How does a small helical protein grip a surface that is oily in one place, charged in the next, and edged with backbone groups that would otherwise bond to water? That is the problem posed by this site on an archaeal KaiC-like domain-containing protein, and the candidate is an 89-residue minibinder. Every structure here is predicted, and every statement about binding is inferred from those predictions, with nothing measured.

Target sequence: MTTNTNAVELVKEAIDRGAEIILVKVDSKKYVKMSLELVKHFTEFAEGIFVTLNRPYFSLKKMLLKEGVDISKLYFIDCITLQLGGQVIDEERCFYLTSPDPVQLQVTIERAMDLVTVNNRFIYLDSLSTISLYKSFETLVKFLRHLTGKMRLRGFVGTIFTIEKEMDESYYSQISLMVDEVIEVD

Starting binder: DEELKIKTRILHSSSIVLALDKKIQDGKATKKDIKLLIKKLKTLSALLQIRKGEKVYTTVNKKSVEKVAKELGLKIDVDKQMKKIKKYQ

Predicted starting complex, target first:
């Protein structure tokens, strides 16, 4: 048994222990595959919000469908298409932001939370390192504190992906204090 | 649920109107963008009238766009949008 085949099991075990906010640290080579497997798992029993900061929605949609993810279980917040000069796709479950601005993002996430009415609810944030490219670490911490607080109040479980070596080790330490569990996937 | 569908369409359509406002301000909006903008402004106006129990009229003009922006709290440049829309119509 390899650690990369256990990512779904590690997250399930954390949730069983009562974790609401889970930070997943993953090697850059495994990042995409592991994130798709986790999202697929959550969509089998829950509905949620996929915040994409790295991939335009149209590309992300193709990847999710290829992996067999039921995208009807997801609302998408696209923080990248407009920055890349891409075309807006007229699909009702996708919401576009003009930039990865933490204030605009938080407002949009909270409005999207109102759309998820099922009992099992999740947020998938991909990824923290993209926000840090545009804003100071202090701003990132304030965003995470507010986001995680709202998730707990509204009963959302959240997996926050971060790629190993993309952020300062002191940043990882501080972020780890704001989450319930940290899972490292080799 | 009909109310959930309305909320979803408002959030989606509002996000597109804001996005296309940005493209207009940057001078990067295409004819396809303006066609989509008109569609979404009509959708938002219709959804707001449905919520109020009114008969639906989807005329896009300065007054109707100002009303949509005010009711939904959209920070857009109505005059610039209308200038582009009039060139398309």

The binder's first helix supplies most of the interface. Its L4 and T8 rest against target L115, while L11, H12 and S15 gather around target F95. Further along, binder I16 and A19 meet target V88 and L82, respectively. Binder R9 pairs with target E92, and K39 and K40 reach from the second helix to target D90. Each variant is built on, and compared with, the best design so far, called the working design.

K84L, in the fourth helix, is expected to enhance affinity. Neither lysine nor leucine makes steady contact with the target here. Binder I16 gains packing against target Y96, but the contacts do not explain how the swap helps. K84L enters the working design.

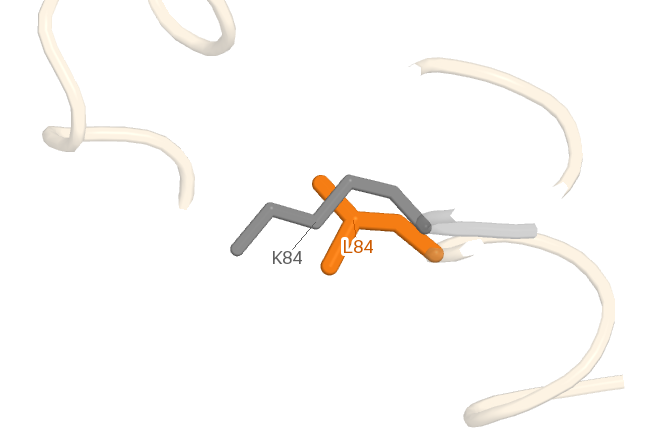
K84L, with no target residue near enough to draw; close-ups show the old side chain in gray, the new in orange and target residues in blue. Throughout, dashed lines are the polar contacts of just the one model drawn; some don't hold up in repeat predictions, and the text doesn't count them.

With L11M+H12N, both in the first helix, predicted binding is improved. Leucine touched target F95 and R111; the longer, more flexible methionine also reaches T108, A112 and L115. Asparagine keeps histidine's hydrogen bonds to the backbone of target E91 and C94 but gives up the one to D90. Nearby, binder A19 picks up target Y96 and binder L20 picks up V88. Broader packing may account for the gain, though neither swap can be credited alone. Both are carried forward.

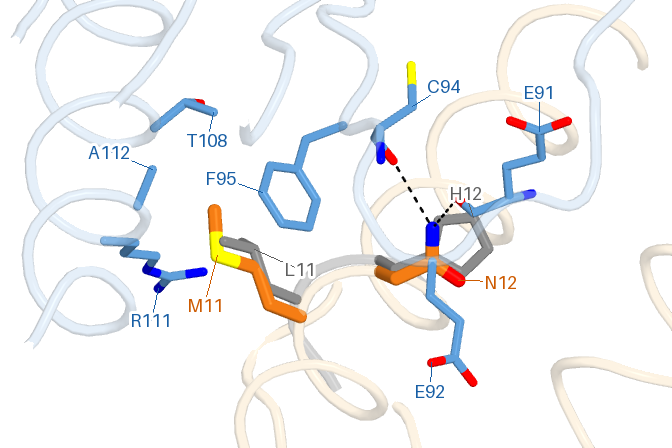
L11M+H12N beside target E91, E92, C94, F95, T108, R111 and A112.

T8I+N12T+L20K is predicted to destabilize the complex severely. In the working design, these first-helix positions meet target L115, the backbone of E91 and C94, and V88, respectively. The variant cannot be placed reliably, so its contacts are unknown. Threonine may be too short to reproduce asparagine's hydrogen bonds, but the added bulk at position 8 or the charge at 20 could also be responsible.

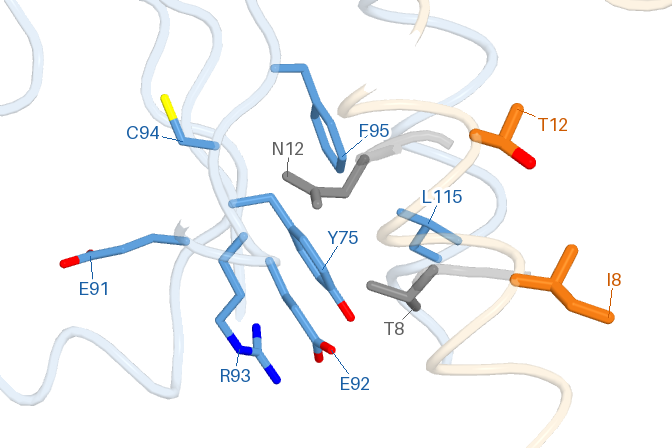
T8I and N12T laid onto the earlier design's pose, near target E91, E92, C94, F95 and L115.

A19V leaves predicted binding essentially unchanged. On the first helix, valine keeps alanine's contacts with target L82 and Y96 and adds T98. Meanwhile, binder K22 loses T98, and binder L36 takes over from L20 against target V88. There appears to be room for a slightly larger side chain, with contacts redistributed for no net benefit. The working design keeps alanine.

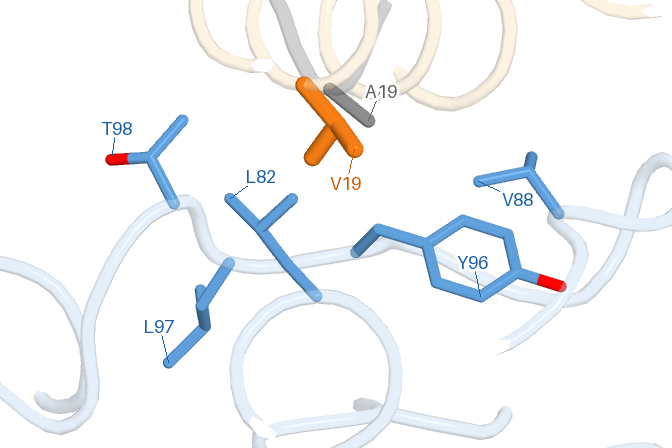
A19V among target L82, V88, Y96, L97 and T98.

E2I, at the start of the first helix, is expected neither to help nor to hurt. Neither residue holds a contact with the target, which probably explains why trading a charge for a hydrophobic group matters so little. The swap is not kept.

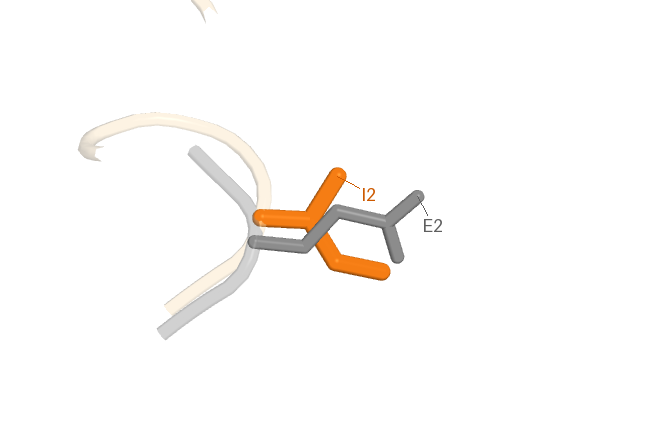
E2I, with no target residue close enough to be shown.

For L4Y+M11Y+K39R, predicted affinity is much lower. Binder L4 had rested on target L115 and T117, M11 had fitted between F95 and the helix bearing R111, and K39 had formed a salt bridge with D90. No dependable binding arrangement emerges for the variant. A rigid tyrosine ring may not fit where methionine can bend, although the other swaps cannot be cleared of blame.

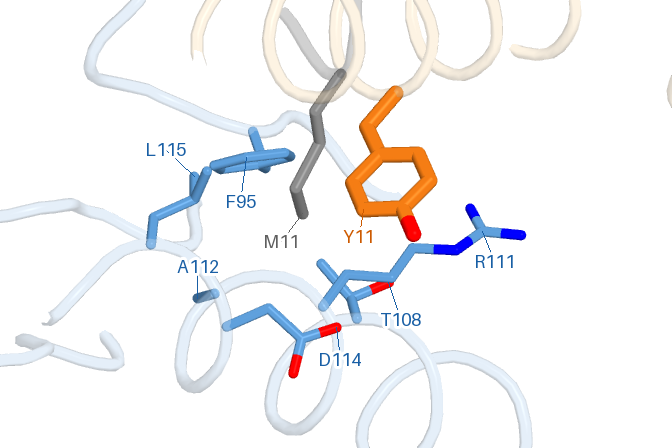
M11Y with target F95, T108, R111, A112, D114 and L115.

M11V+L20I is expected to reduce affinity. Valine still touches target F95 and L115 but no longer reaches T108, R111 or A112. Isoleucine loses leucine's contact with target V88, and binder R9 loses its packing against target E92. A plausible reading is that short, branched valine leaves the space beside F95 underfilled, though the pair does not isolate that effect. The working design stands.

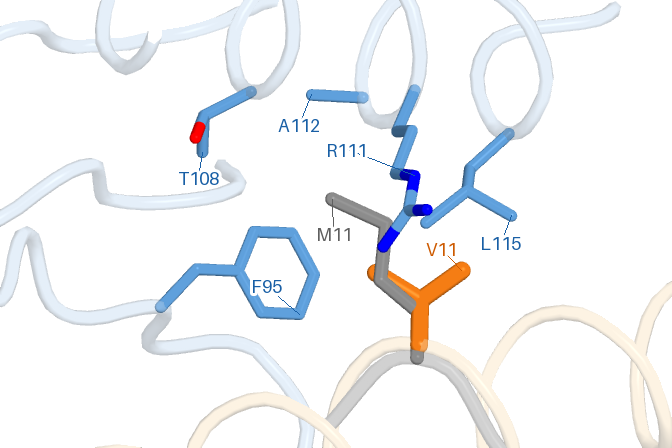
M11V facing target F95, T108, R111, A112 and L115.

Predicted binding is sharply reduced by M11D+S15W+K23L, and the binder's placement becomes uncertain. Before the swaps, binder S15 lay against target F95 and hydrogen-bonded to the backbone of Y96, while binder K23 touched L82 and bonded to the backbone of G86. Tryptophan may crowd the close approach that serine allows. Aspartate would also bring a charge into methionine's largely nonpolar surroundings, where shedding water is costly. Either could contribute.

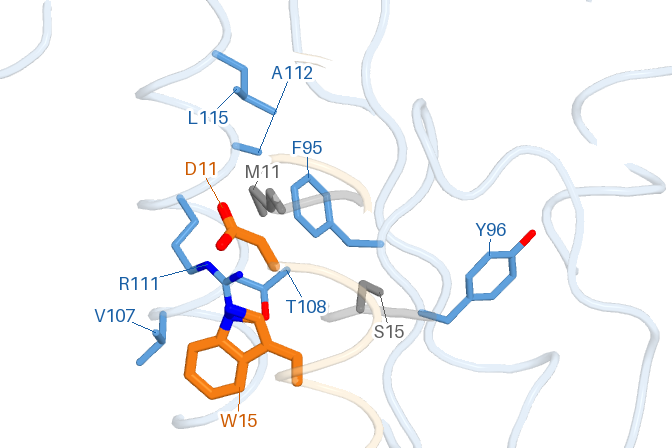
M11D and S15W with target F95, Y96, T108, R111, A112 and L115.

M11Q+A19M is expected to hurt considerably. There is no trustworthy model of the bound variant, so any explanation rests on the old contacts. Glutamine has roughly methionine's reach but would put a polar amide beside target F95 and A112. Methionine at position 19 may be too long for the spot alanine occupies against target L82 and Y96. Neither swap is retained.

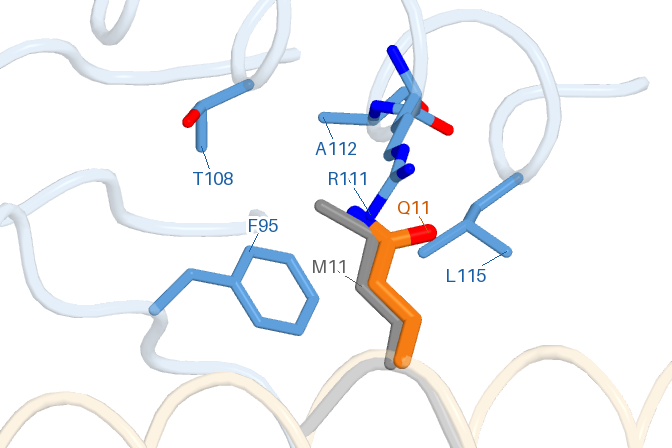
M11Q laid onto the earlier design's pose, with target F95, T108, R111, A112 and L115.

N12H+A19V+L20S is predicted to stabilize the complex. The restored histidine keeps the hydrogen bonds to the backbone of target E91 and C94 and recovers the one to D90. Valine covers target L82 and Y96, as alanine did, while serine lets go of V88. Elsewhere, binder T8 and S15 gain packing on target F95 and Y96, respectively, as binder K7 and K22 lose theirs on L115 and T98.

Histidine's fuller engagement of the acidic loop is an appealing explanation, since A19V alone made little difference. Yet histidine was removed in an earlier improvement, so the benefit may depend on the combination. All three swaps join K84L and L11M in the working design.

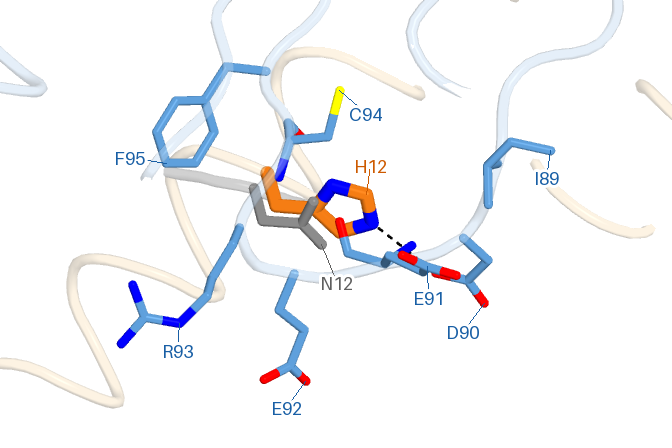
N12H beside the target stretch from I89 to F95, including D90, E91 and C94.

After M11L, predicted affinity is about the same. Leucine holds target F95 and R111 but not T108 or A112, and binder T8 gains contact with target L115. Methionine's extra reach therefore seems dispensable in this setting, a reminder that more contacts need not mean tighter predicted binding. Methionine stays.

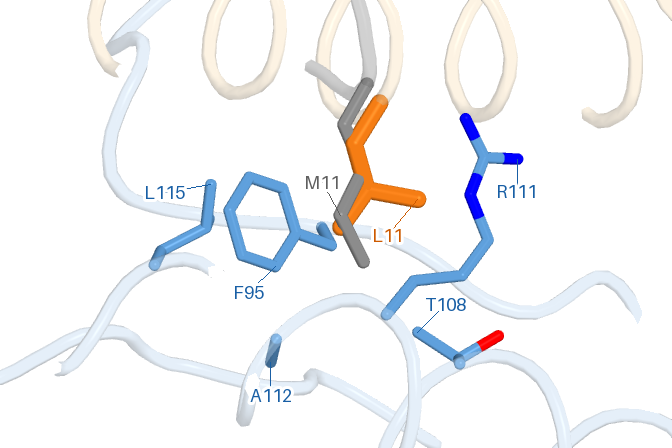
M11L against target F95, T108, R111, A112 and L115.

K7R has no appreciable effect on predicted binding. On the first helix, lysine only grazes target L115, whereas arginine forms a salt bridge with target D114; binder T8 also slips off target E92. A salt bridge at the rim of an interface competes with water and often yields little, which may be the case here. The swap is left out.

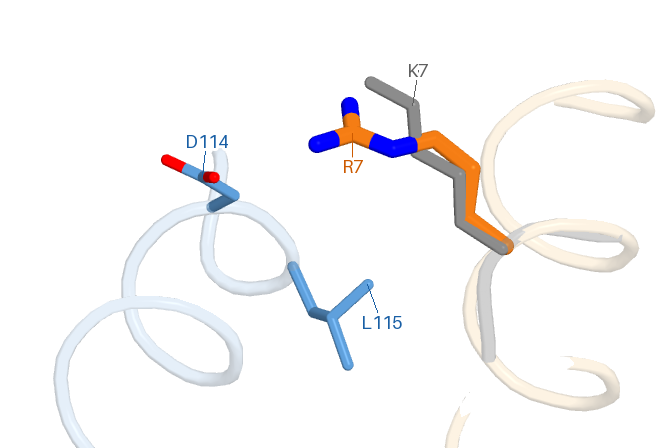
K7R near target D114 and L115.

R9E is expected to reduce affinity greatly. Arginine both lay against target E92 and formed a salt bridge with it. Glutamate makes no lasting contact with the target, and binder I16 loses its hold on target V88 as well. Because the swap is made alone, the loss can be assigned to position 9. The likely cause is that attraction gives way to repulsion beside the target's acidic D90, E91 and E92. Arginine remains.

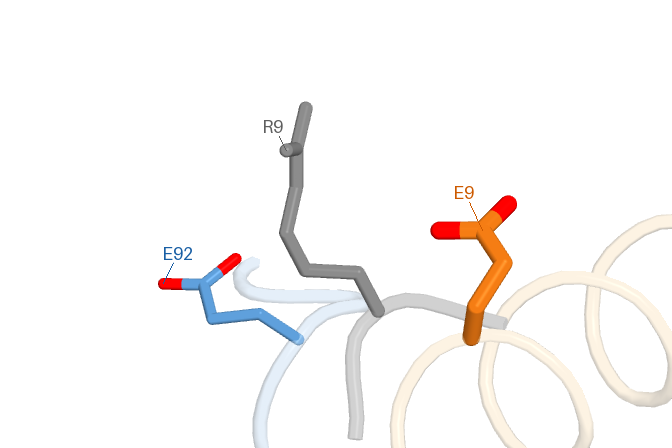
R9E opposite target E92.

With K23R, predicted binding is effectively unchanged. Both side chains rest on target L82 from the far end of the first helix. Arginine adds a hydrogen bond to the backbone of target G86, and binder T8 gains target L115. The new bond may merely replace one to water, and the swap is not adopted.

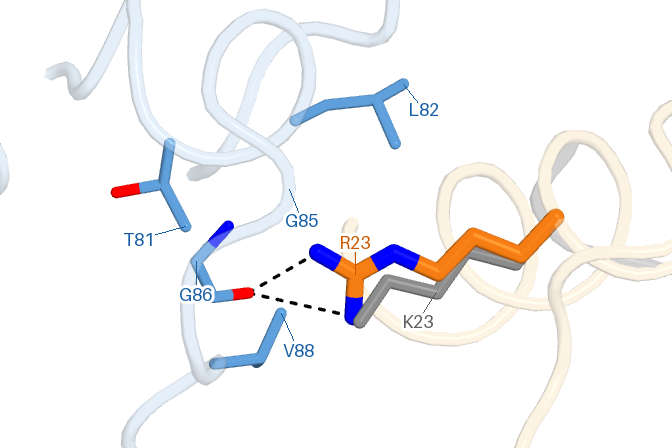
K23R with target T81, L82, G85, G86 and V88.

Predicted affinity is far lower for I16V+V19P. Binder I16 had packed against target V88 and Y96, and V19 against L82 and Y96; where the variant sits cannot be said with confidence. Proline lacks the backbone NH needed for helical hydrogen bonding and may kink the main binding helix. Shortening position 16 could also thin the packing. Both swaps are dropped.

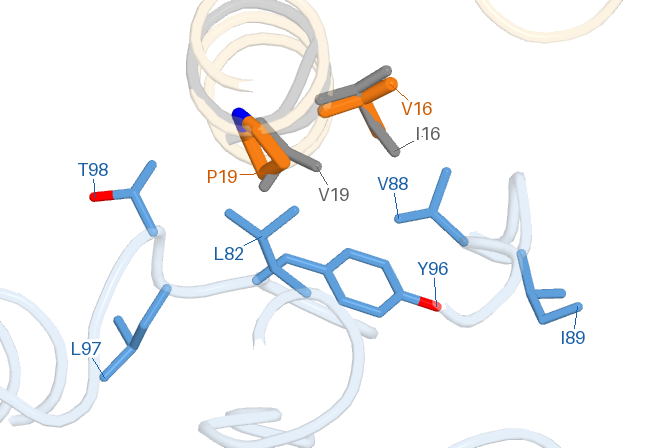
I16V+V19P laid onto the earlier design's pose, near target L82, V88, Y96 and T98.

K23L is predicted neither to stabilize nor to destabilize the complex. Leucine touches target L82 just as lysine did, and binder K22 regains target T98. Since lysine, arginine and leucine fare alike, this contact seems not to depend on a positive charge. The working design keeps lysine.

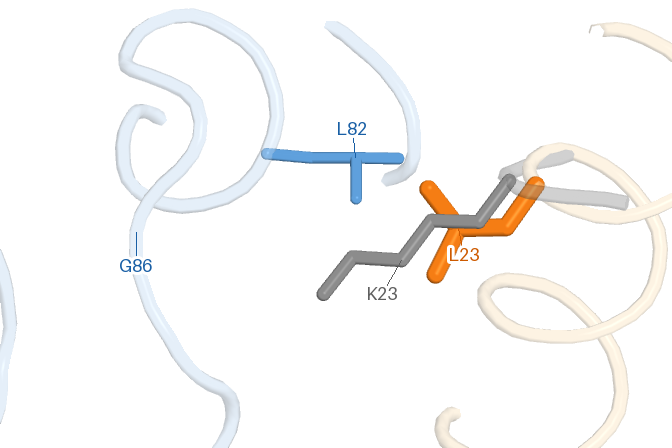
K23L beside target L82 and G86.

The best design overall carries L11M+A19V+L20S+K84L, with position 12 back at its original histidine. Its interface is modelled with confidence, and its predicted affinity is much higher than that of the starting binder.

Final binder: DEELKIKTRIMHSSSIVLVSDKKIQDGKATKKDIKLLIKKLKTLSALLQIRKGEKVYTTVNKKSVEKVAKELGLKIDVDKQMKLIKKYQ

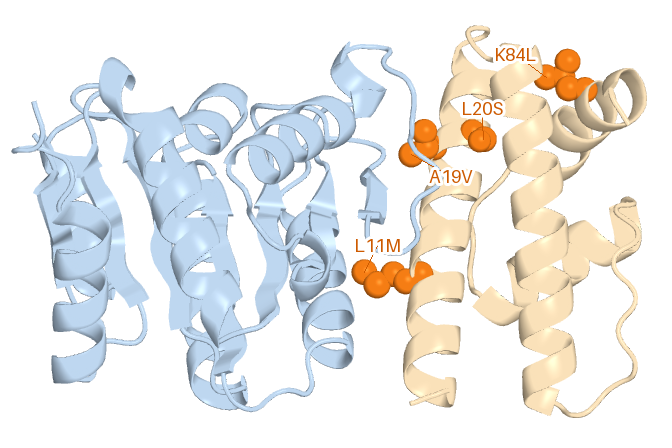
The whole final complex, with the target in pale blue, the binder in pale orange and the side chains that differ from the start as orange spheres.

The predictions favor an unbroken helix laid across target F95 and Y96. At binder position 11 they favor methionine or leucine, nonpolar side chains long enough to reach both F95 and R111 of the target. The better designs keep a small serine at 15 to bond with the backbone of target Y96, isoleucine at 16, and alanine or valine at 19. Toward the acidic loop, R9 has the clearest support, and histidine or asparagine at 12 supplies hydrogen bonds to the target backbone, with histidine also reaching D90. Binder L4, K39 and K40 keep their contacts in the best design, though none is tested alone. Leucine at 84 is favored for reasons the interface does not reveal.

Above all, the predictions argue against an acidic residue at position 9. On the weaker evidence of combined swaps, they also disfavor short, polar or aromatic residues at 11, threonine at 12, bulk at 15, and methionine or proline at 19. Extra polar contacts at the margins, from positions 7 and 23, are tolerated but bring no predicted gain.